Designing a minibinder against a leukotriene A4 hydrolase C-terminal domain

A pair of neighboring tyrosines, set on a helix near the end of the chain, is the most distinctive feature of this target site. The protein is the C-terminal domain of a peptidase M1 leukotriene A4 hydrolase/aminopeptidase from the painted turtle, *Chrysemys picta bellii*. Every structure and every outcome described here was computed, not measured.

The target sequence was: MTLSNACVALSQRWIKGKESDLCSFGSADLKDLSSHQLIEFLTLLLLEAPLPVSYVNRMQEVYNFNAVNNSEIRFRWLRLCIQAKWEEAIPWALKMATEQGLTYYRASIAF

The tyrosines are Tyr104 and Tyr105. Around them, the site offered greasy residues such as the target's Phe75, Ile82, Ile90 and Leu94, and charged ones such as its Glu72, Arg79, Lys85 and Glu87.

The binder was a minibinder of 72 residues, and the first parent sequence was: QRFSNFELTERLRRYINLLFELFEFLDELEEEDEYFGDFKEYLIRFIREFFDVLKDFLDEEQYEYLYEILNR

Backbone model:
Amino acid sequence: MTLSNACVALSQRWIKGKESDLCSFGSADLKDLSSHQLIEFLTLLLLEAPLPVSYVNRMQEVYNFNAVNNSEIRFRWLRLCIQAKWEEAIPWALKMATEQGLTYYRASIAF
Amino acid sequence: QRFSNFELTERLRRYINLLFELFEFLDELEEEDEYFGDFKEYLIRFIREFFDVLKDFLDEEQYEYLYEILNR
């Protein structure tokens, strides 16, 4: 089974939580999660209706996914932000999109 | 940096999802604020430069949407 109880439980806390619960989140939530589990966490969130802007703002504040170098995590994080209609994420998403476009362009001419 | 065909396909699919979601958001915001129109125009020009690569990885619905974006 690829599902960790911890990543599923954390995703449910975000999905089902009220705005008043946002203060309960902290960096310790991720302490024992692997990169694979973080990818799954974000995937589970993407399967639901978009989160409010306040939630993705809080998530950036406590988890700092903007600083993560793993592209599988970064893509999912940025999609979550854009789906939430968080305008502050626009420059971040544009930068990711253009850098990845250059990577894929270079890969395509190597074929 | 060489990718396998599978790795390139999967990376492009994720990239395309982000591109379309970003474009839709920018399109929405342009109606309210010309500042976001500049970001949208930049994104359209970028997409146009990579159209030959992108088109091969799209399903029919995505292709029609990309074509619409590029011909506005």

Modelling did not settle on a placement for this starting binder, so its contacts with the target were unknown.

Trial 1 made one change, L12V, in the binder's first helix. With no reliable placement, what Leu12 touched could not be said. The change was predicted to weaken binding, and the parent sequence stayed as it was. Valine is a shorter greasy side chain than leucine, but no contacts were available to explain the result.

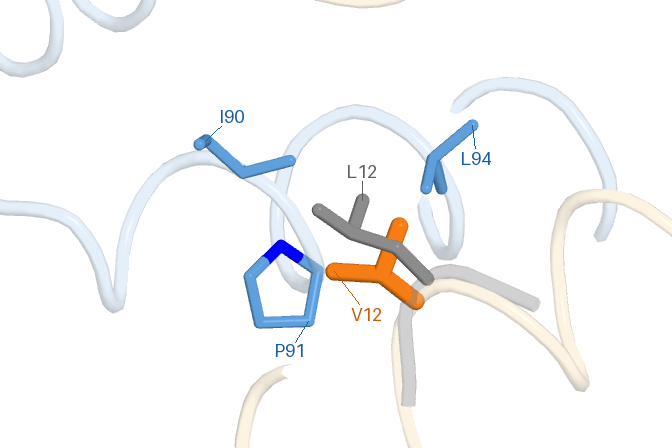
Close-up of L12V, with the old side chain gray, the new one orange and the target's Ile90, Pro91 and Leu94 blue; the old binder is laid onto the new pose. Dashes in these pictures mark polar contacts in a single prediction; the text counts only contacts that most of the models share.

Trial 2 combined R11F + N17E + F25M, all in the first helix and all without known contacts beforehand. The set underperformed the parent sequence in silico and was dropped. The new side chains had no dependable contacts either, so the fault could not be assigned to any one of them.

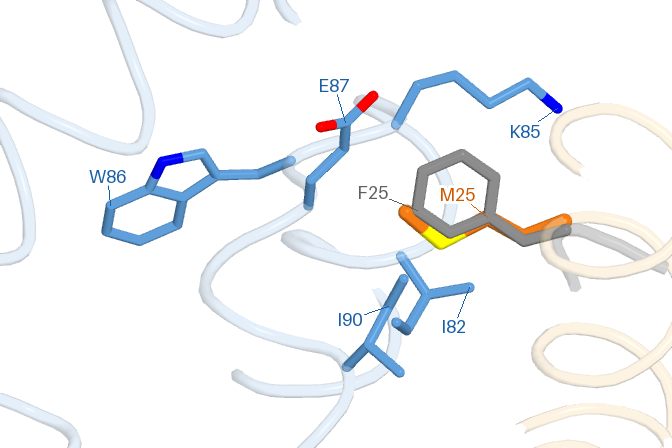
Close-up of F25M near the target's Ile82, Lys85, Trp86, Glu87 and Ile90.

Trial 3 tested L22A alone, again in the first helix and again with no known partner for the old leucine. Predicted affinity was lower, and Leu22 was kept. Alanine has much less greasy surface to bury, which may have mattered, though no modelled contact could confirm it.

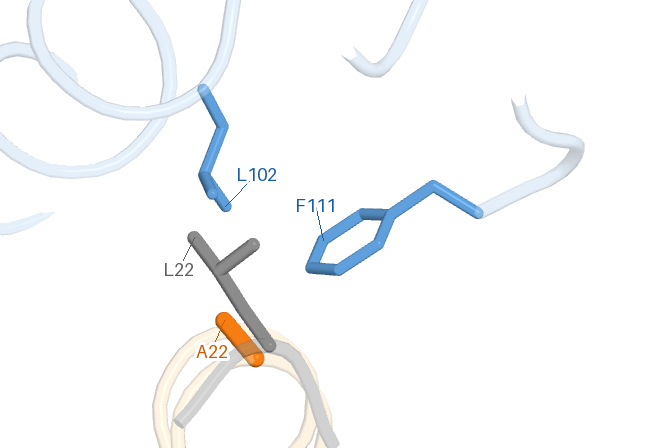
Close-up of L22A with the target's Leu102 and Phe111, the old binder laid onto the new pose.

Trial 4 brought R11W + Y15L + L29E into the first helix. None of the old residues had an established contact. Together the changes were predicted to be harmful, and none was carried forward. They altered charge, size and aromaticity at once, and without a settled pose the cause stayed open.

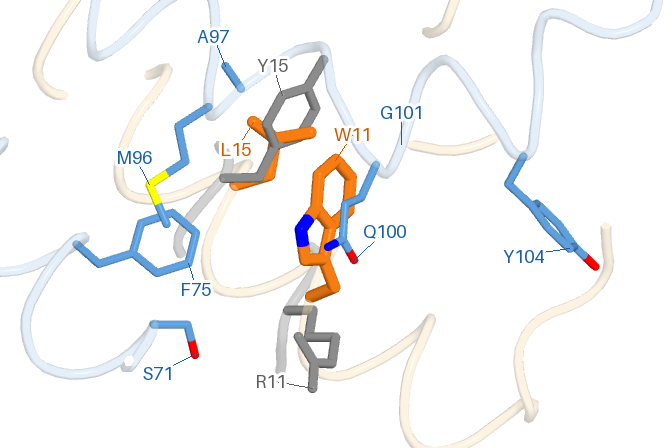
Close-up of R11W and Y15L with the target's Ser71, Phe75, Met96, Ala97, Gln100, Gly101 and Tyr104.

Trial 5 took Y15L by itself. The contacts of Tyr15 were still unknown. This single change was also predicted to be damaging, so the tyrosine remained. Leucine lacks the tyrosine's ring and hydroxyl, but nothing in the modelled contacts showed whether either was missed.

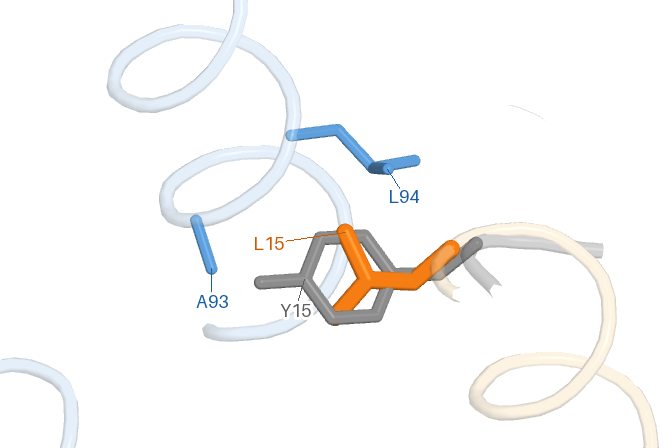
Close-up of Y15L with the target's Ala93 and Leu94, the old binder laid onto the new pose.

Trial 6 joined R11Q and L29K in the first helix with F39Q in the second. The old residues again had no defined contacts. The trio outperformed the parent sequence in silico and replaced it. The binder now had a confident modelled placement. The side chain of Gln11 hydrogen-bonded to the target's Glu72 and Tyr104, and the binder's backbone at that position also bonded to Tyr104. Lys29 formed a salt bridge with the target's Glu87, and Gln39 lay against its Leu94. Opposite charges probably favored the lysine, but the three effects were not separated.

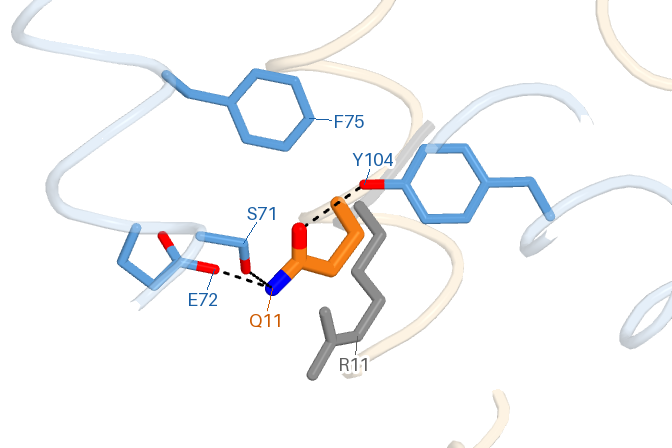
Close-up of R11Q with the target's Ser71, Glu72, Phe75 and Tyr104.

Trial 7 changed L18G + L22M + F36Y. In the parent sequence, Leu18 rested on the target's Phe75, Leu78 and Arg79. Leu22 sat against its Ile90, Ala93 and Leu94, and Phe36, in the second helix, covered its Glu87 and Ile90. The set was predicted to be severely damaging and was rejected. The confident placement was lost. Glycine has no side chain to fill a greasy surface, a likely contributor, though the blame could not be divided.

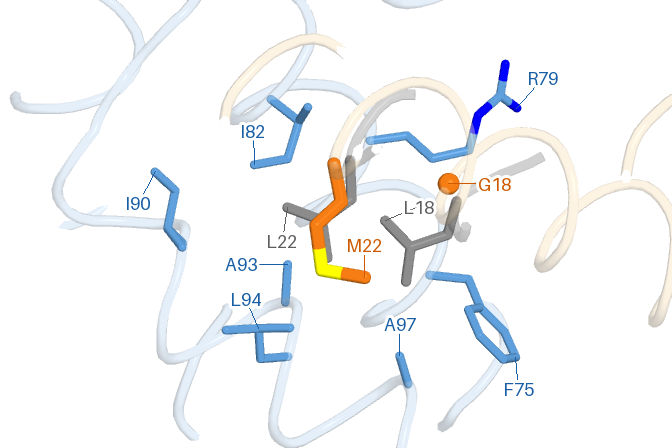
Close-up of L22M and L18G with the target's Phe75, Arg79, Ile82, Ile90, Ala93, Leu94 and Ala97, the variant laid onto the earlier design's pose.

Trial 8 tried L19I + L26V + E28K in the first helix. Leu19 had only grazed the target's Ala97, Leu26 had leaned on its Ile90, and Glu28 had paired with its Lys85 in a salt bridge. The changes were predicted to be tolerated, with no real shift in affinity, so the parent sequence was retained. Ile19 made firmer contact with Ala97 and Val26 still met Ile90, while Lys28 lost its partner, as expected for two like charges. These small gains and losses may have canceled.

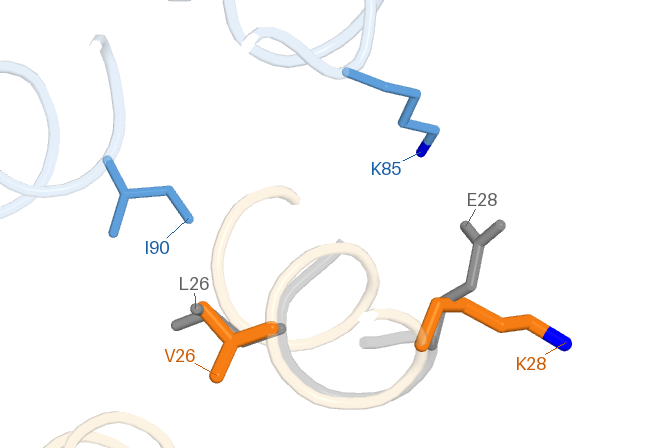
Close-up of L26V and E28K with the target's Lys85 and Ile90.

Trial 9 isolated K29N, replacing the lysine that held the target's Glu87 by a salt bridge. It was predicted to weaken binding, and Lys29 stayed. Asparagine carries no charge to pair with the glutamate, the plainest likely reason; the confident placement was lost as well.

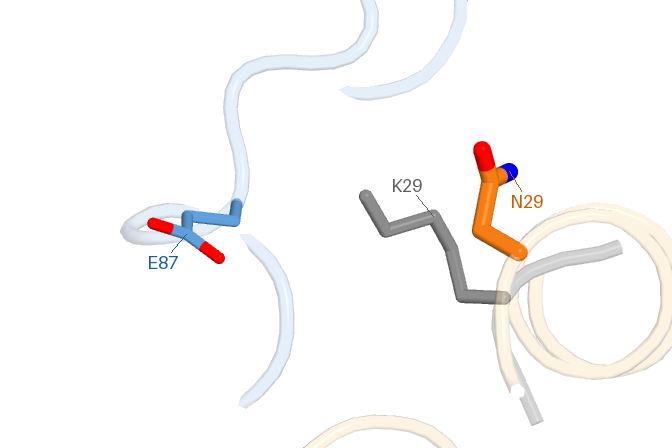
Close-up of K29N with the target's Glu87.

Trial 10 made R14A, also in the first helix. Arg14 had formed a salt bridge with the target's Glu72, but it also lay close to the like-charged Arg76 and against Phe75. The change was predicted to be advantageous and entered the parent sequence. Ala14 kept the contact with Phe75 alone. Relief from the neighboring arginine may have outweighed the lost salt bridge.

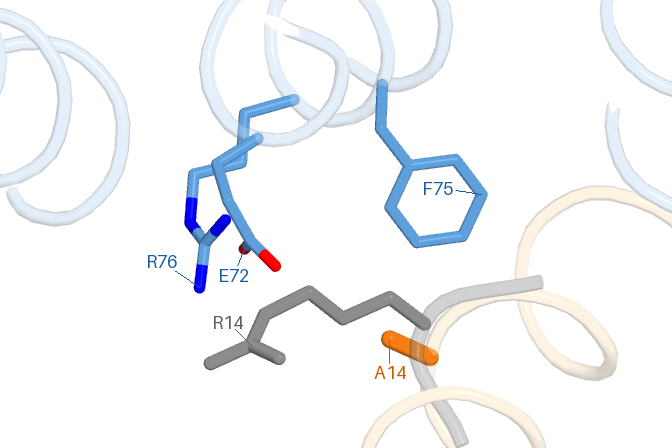
Close-up of R14A with the target's Glu72, Phe75 and Arg76.

Trial 11 tested L12Y + Y15V + F46H + F57R. Leu12 had touched the target's Tyr104. Tyr15 had spanned its Phe75, Ala97, Gln100, Gly101 and Tyr104, with a side-chain hydrogen bond to the backbone of Ala97. In the second helix, Phe46 had covered Ala97, Thr98 and Gly101, while Phe57 had no steady contact. Predicted affinity was essentially unchanged, and the set was not adopted. Tyr12 only skimmed Tyr105, Val15 kept Phe75 and Tyr104, and His46 kept Thr98. The binder's Leu18 gained Ala97, perhaps offsetting some of the losses.

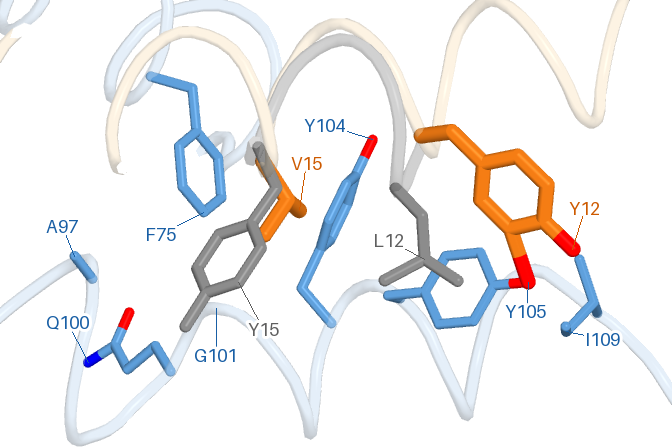
Close-up of Y15V and L12Y with the target's Phe75, Ala97, Gln100, Gly101, Tyr104, Tyr105 and Ile109.

Trial 12 put together E28V + F36H + F57I. Glu28 held the target's Lys85 by a salt bridge, Phe36 lay over its Glu87 and Ile90, and Phe57 had no steady partner. The combination was predicted to be harmful and went no further. Val28 had no steady contact, His36 hardly met Glu87 and Ile90, and Leu22 lost Ile90. Swapping phenylalanine for the more polar histidine probably suited this greasy patch poorly, though the changes were not tested apart.

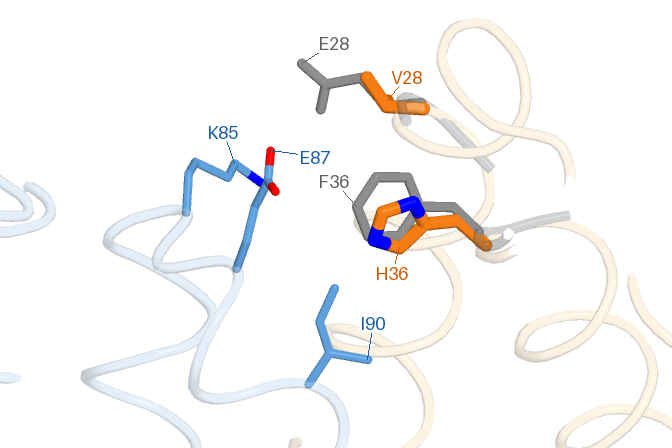
Close-up of F36H and E28V with the target's Lys85, Glu87 and Ile90.

Trial 13 returned to the first helix with Y15T alone, at the tyrosine that still reached from the target's Phe75 to its Tyr104. The change was predicted to strengthen binding and was carried forward. Thr15 kept only Phe75 and Ala97, but the binder's Leu18 now also met Ala93, Met96 and Ala97. A smaller side chain may have let Leu18 settle closer. The earlier loss with leucine at this position came in a parent without a settled pose, so the two results are hard to compare.

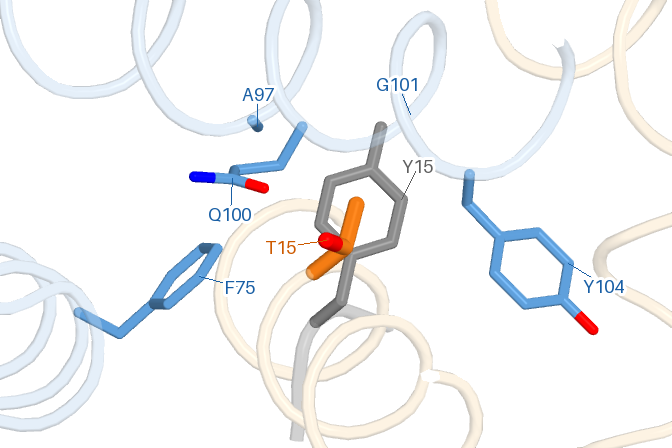
Close-up of Y15T with the target's Phe75, Ala97, Gln100, Gly101 and Tyr104.

Trial 14 combined E10K + N17K in the first helix with E34A in the second. Glu10 and Glu34 had no steady contacts, and Asn17 lay against the target's Arg79. The set was predicted to be helpful and became part of the parent sequence. Lys10 formed a salt bridge with the target's Glu72, a sensible match of opposite charges. Lys17 still lay against Arg79 despite their like charges, and Ala34 touched nothing steadily. Which change helped was not resolved.

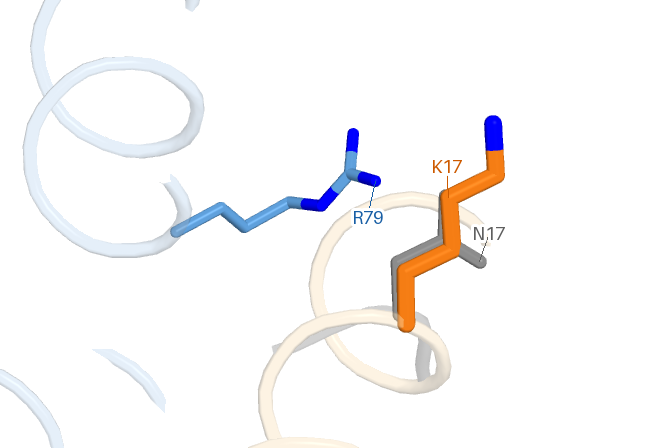
Close-up of N17K with the target's Arg79.

Trial 15 changed L12I + L22K + D52S + F57M. Leu12 and Phe57 both touched the target's Tyr105. Leu22 was surrounded by its Ile82, Ile90, Ala93 and Leu94, and Asp52, in the second helix, formed a salt bridge with its Arg106. The set underperformed by a wide margin in silico and was discarded. No confident placement remained. A charged lysine among greasy residues was a likely problem, but the other changes could have contributed.

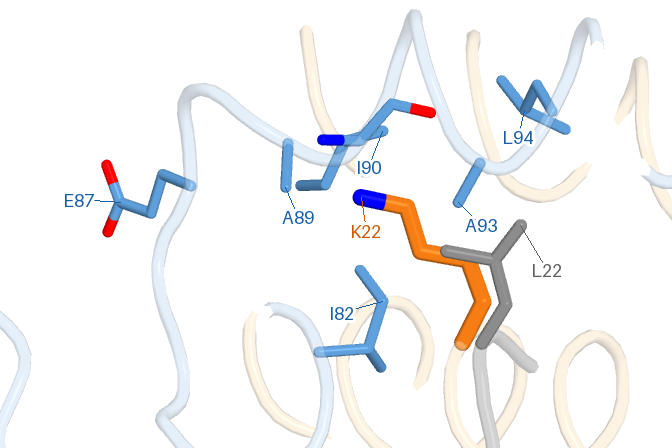
Close-up of L22K with the target's Ile82, Glu87, Ala89, Ile90, Ala93 and Leu94, the variant laid onto the earlier design's pose.

Trial 16 introduced R2P + L8I + E21N + F50N. Arg2, in the leading loop, had no steady contact, and Leu8 touched the target's Tyr105 and Ser108. Glu21 had a salt bridge with its Arg79 and a hydrogen bond to Gln83, while Phe50 lay on Leu102, Thr103 and Arg106. Predicted affinity was higher, and all four changes were kept. Pro2 met Ala107, Ser108 and Phe111, and Ile8 met both tyrosines. Asn21 hydrogen-bonded to Arg79 and Gln83, and Asn50 to Arg106. New polar and greasy contacts may both have helped, but their shares are unknown.

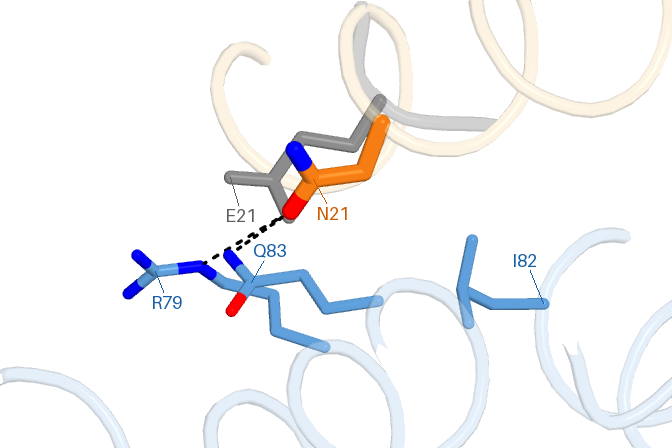
Close-up of E21N with the target's Arg79, Ile82 and Gln83.

That last parent sequence was the best design overall, predicted to bind far better than the starting binder: QPFSNFEITKQLRATIKLLFNLFEFLDEKEEEDAYFGDQKEYLIRFIRENFDVLKDFLDEEQYEYLYEILNR

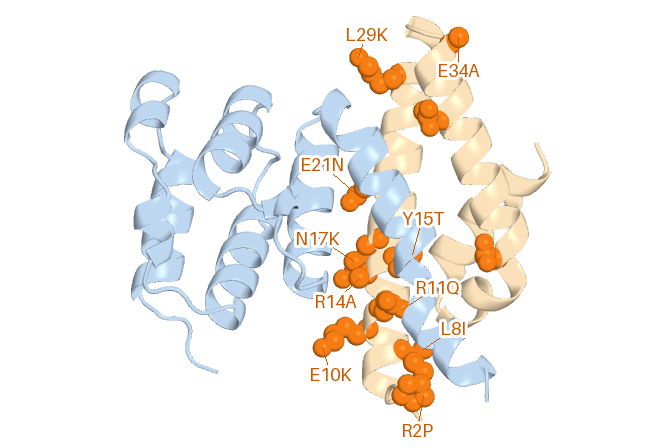
The whole final complex, target pale blue and binder pale orange, with the side chains that differ from the start as orange spheres.

What, then, does this target want from a binder? The predictions favor a greasy stripe along the first helix. Leu18, Leu22, Phe25 and Leu26 cover the target's Phe75, Ile82, Ile90, Ala93 and Leu94, and Phe36 adds to it from the second helix. Leucine at 22 has the clearest support: alanine alone was worse, and methionine and lysine each appeared in sets that fared far worse. Leucine also looks safest at 12, where valine alone was worse.

Around that stripe, charge should be matched. Lysine at 29 suits the target's Glu87, as the loss with asparagine alone suggests. Lysine at 10 can pair with Glu72, though it was tested only in company. Glu28 pairs with Lys85, but its value is uncertain, since a set that reversed its charge was tolerated. A salt bridge is no guarantee either: removing Arg14, which sat near Arg76, was predicted to help.

Near the tyrosines, small or polar side chains did well. Threonine at 15 improved on tyrosine by itself, and glutamine at 11 gave hydrogen bonds, whereas phenylalanine and tryptophan there appeared only in losing sets. Asparagine at 21 and 50 looks promising but was never isolated. The predictions advise against shrinking or charging the greasy stripe, and against giving up the positive charge that faces Glu87.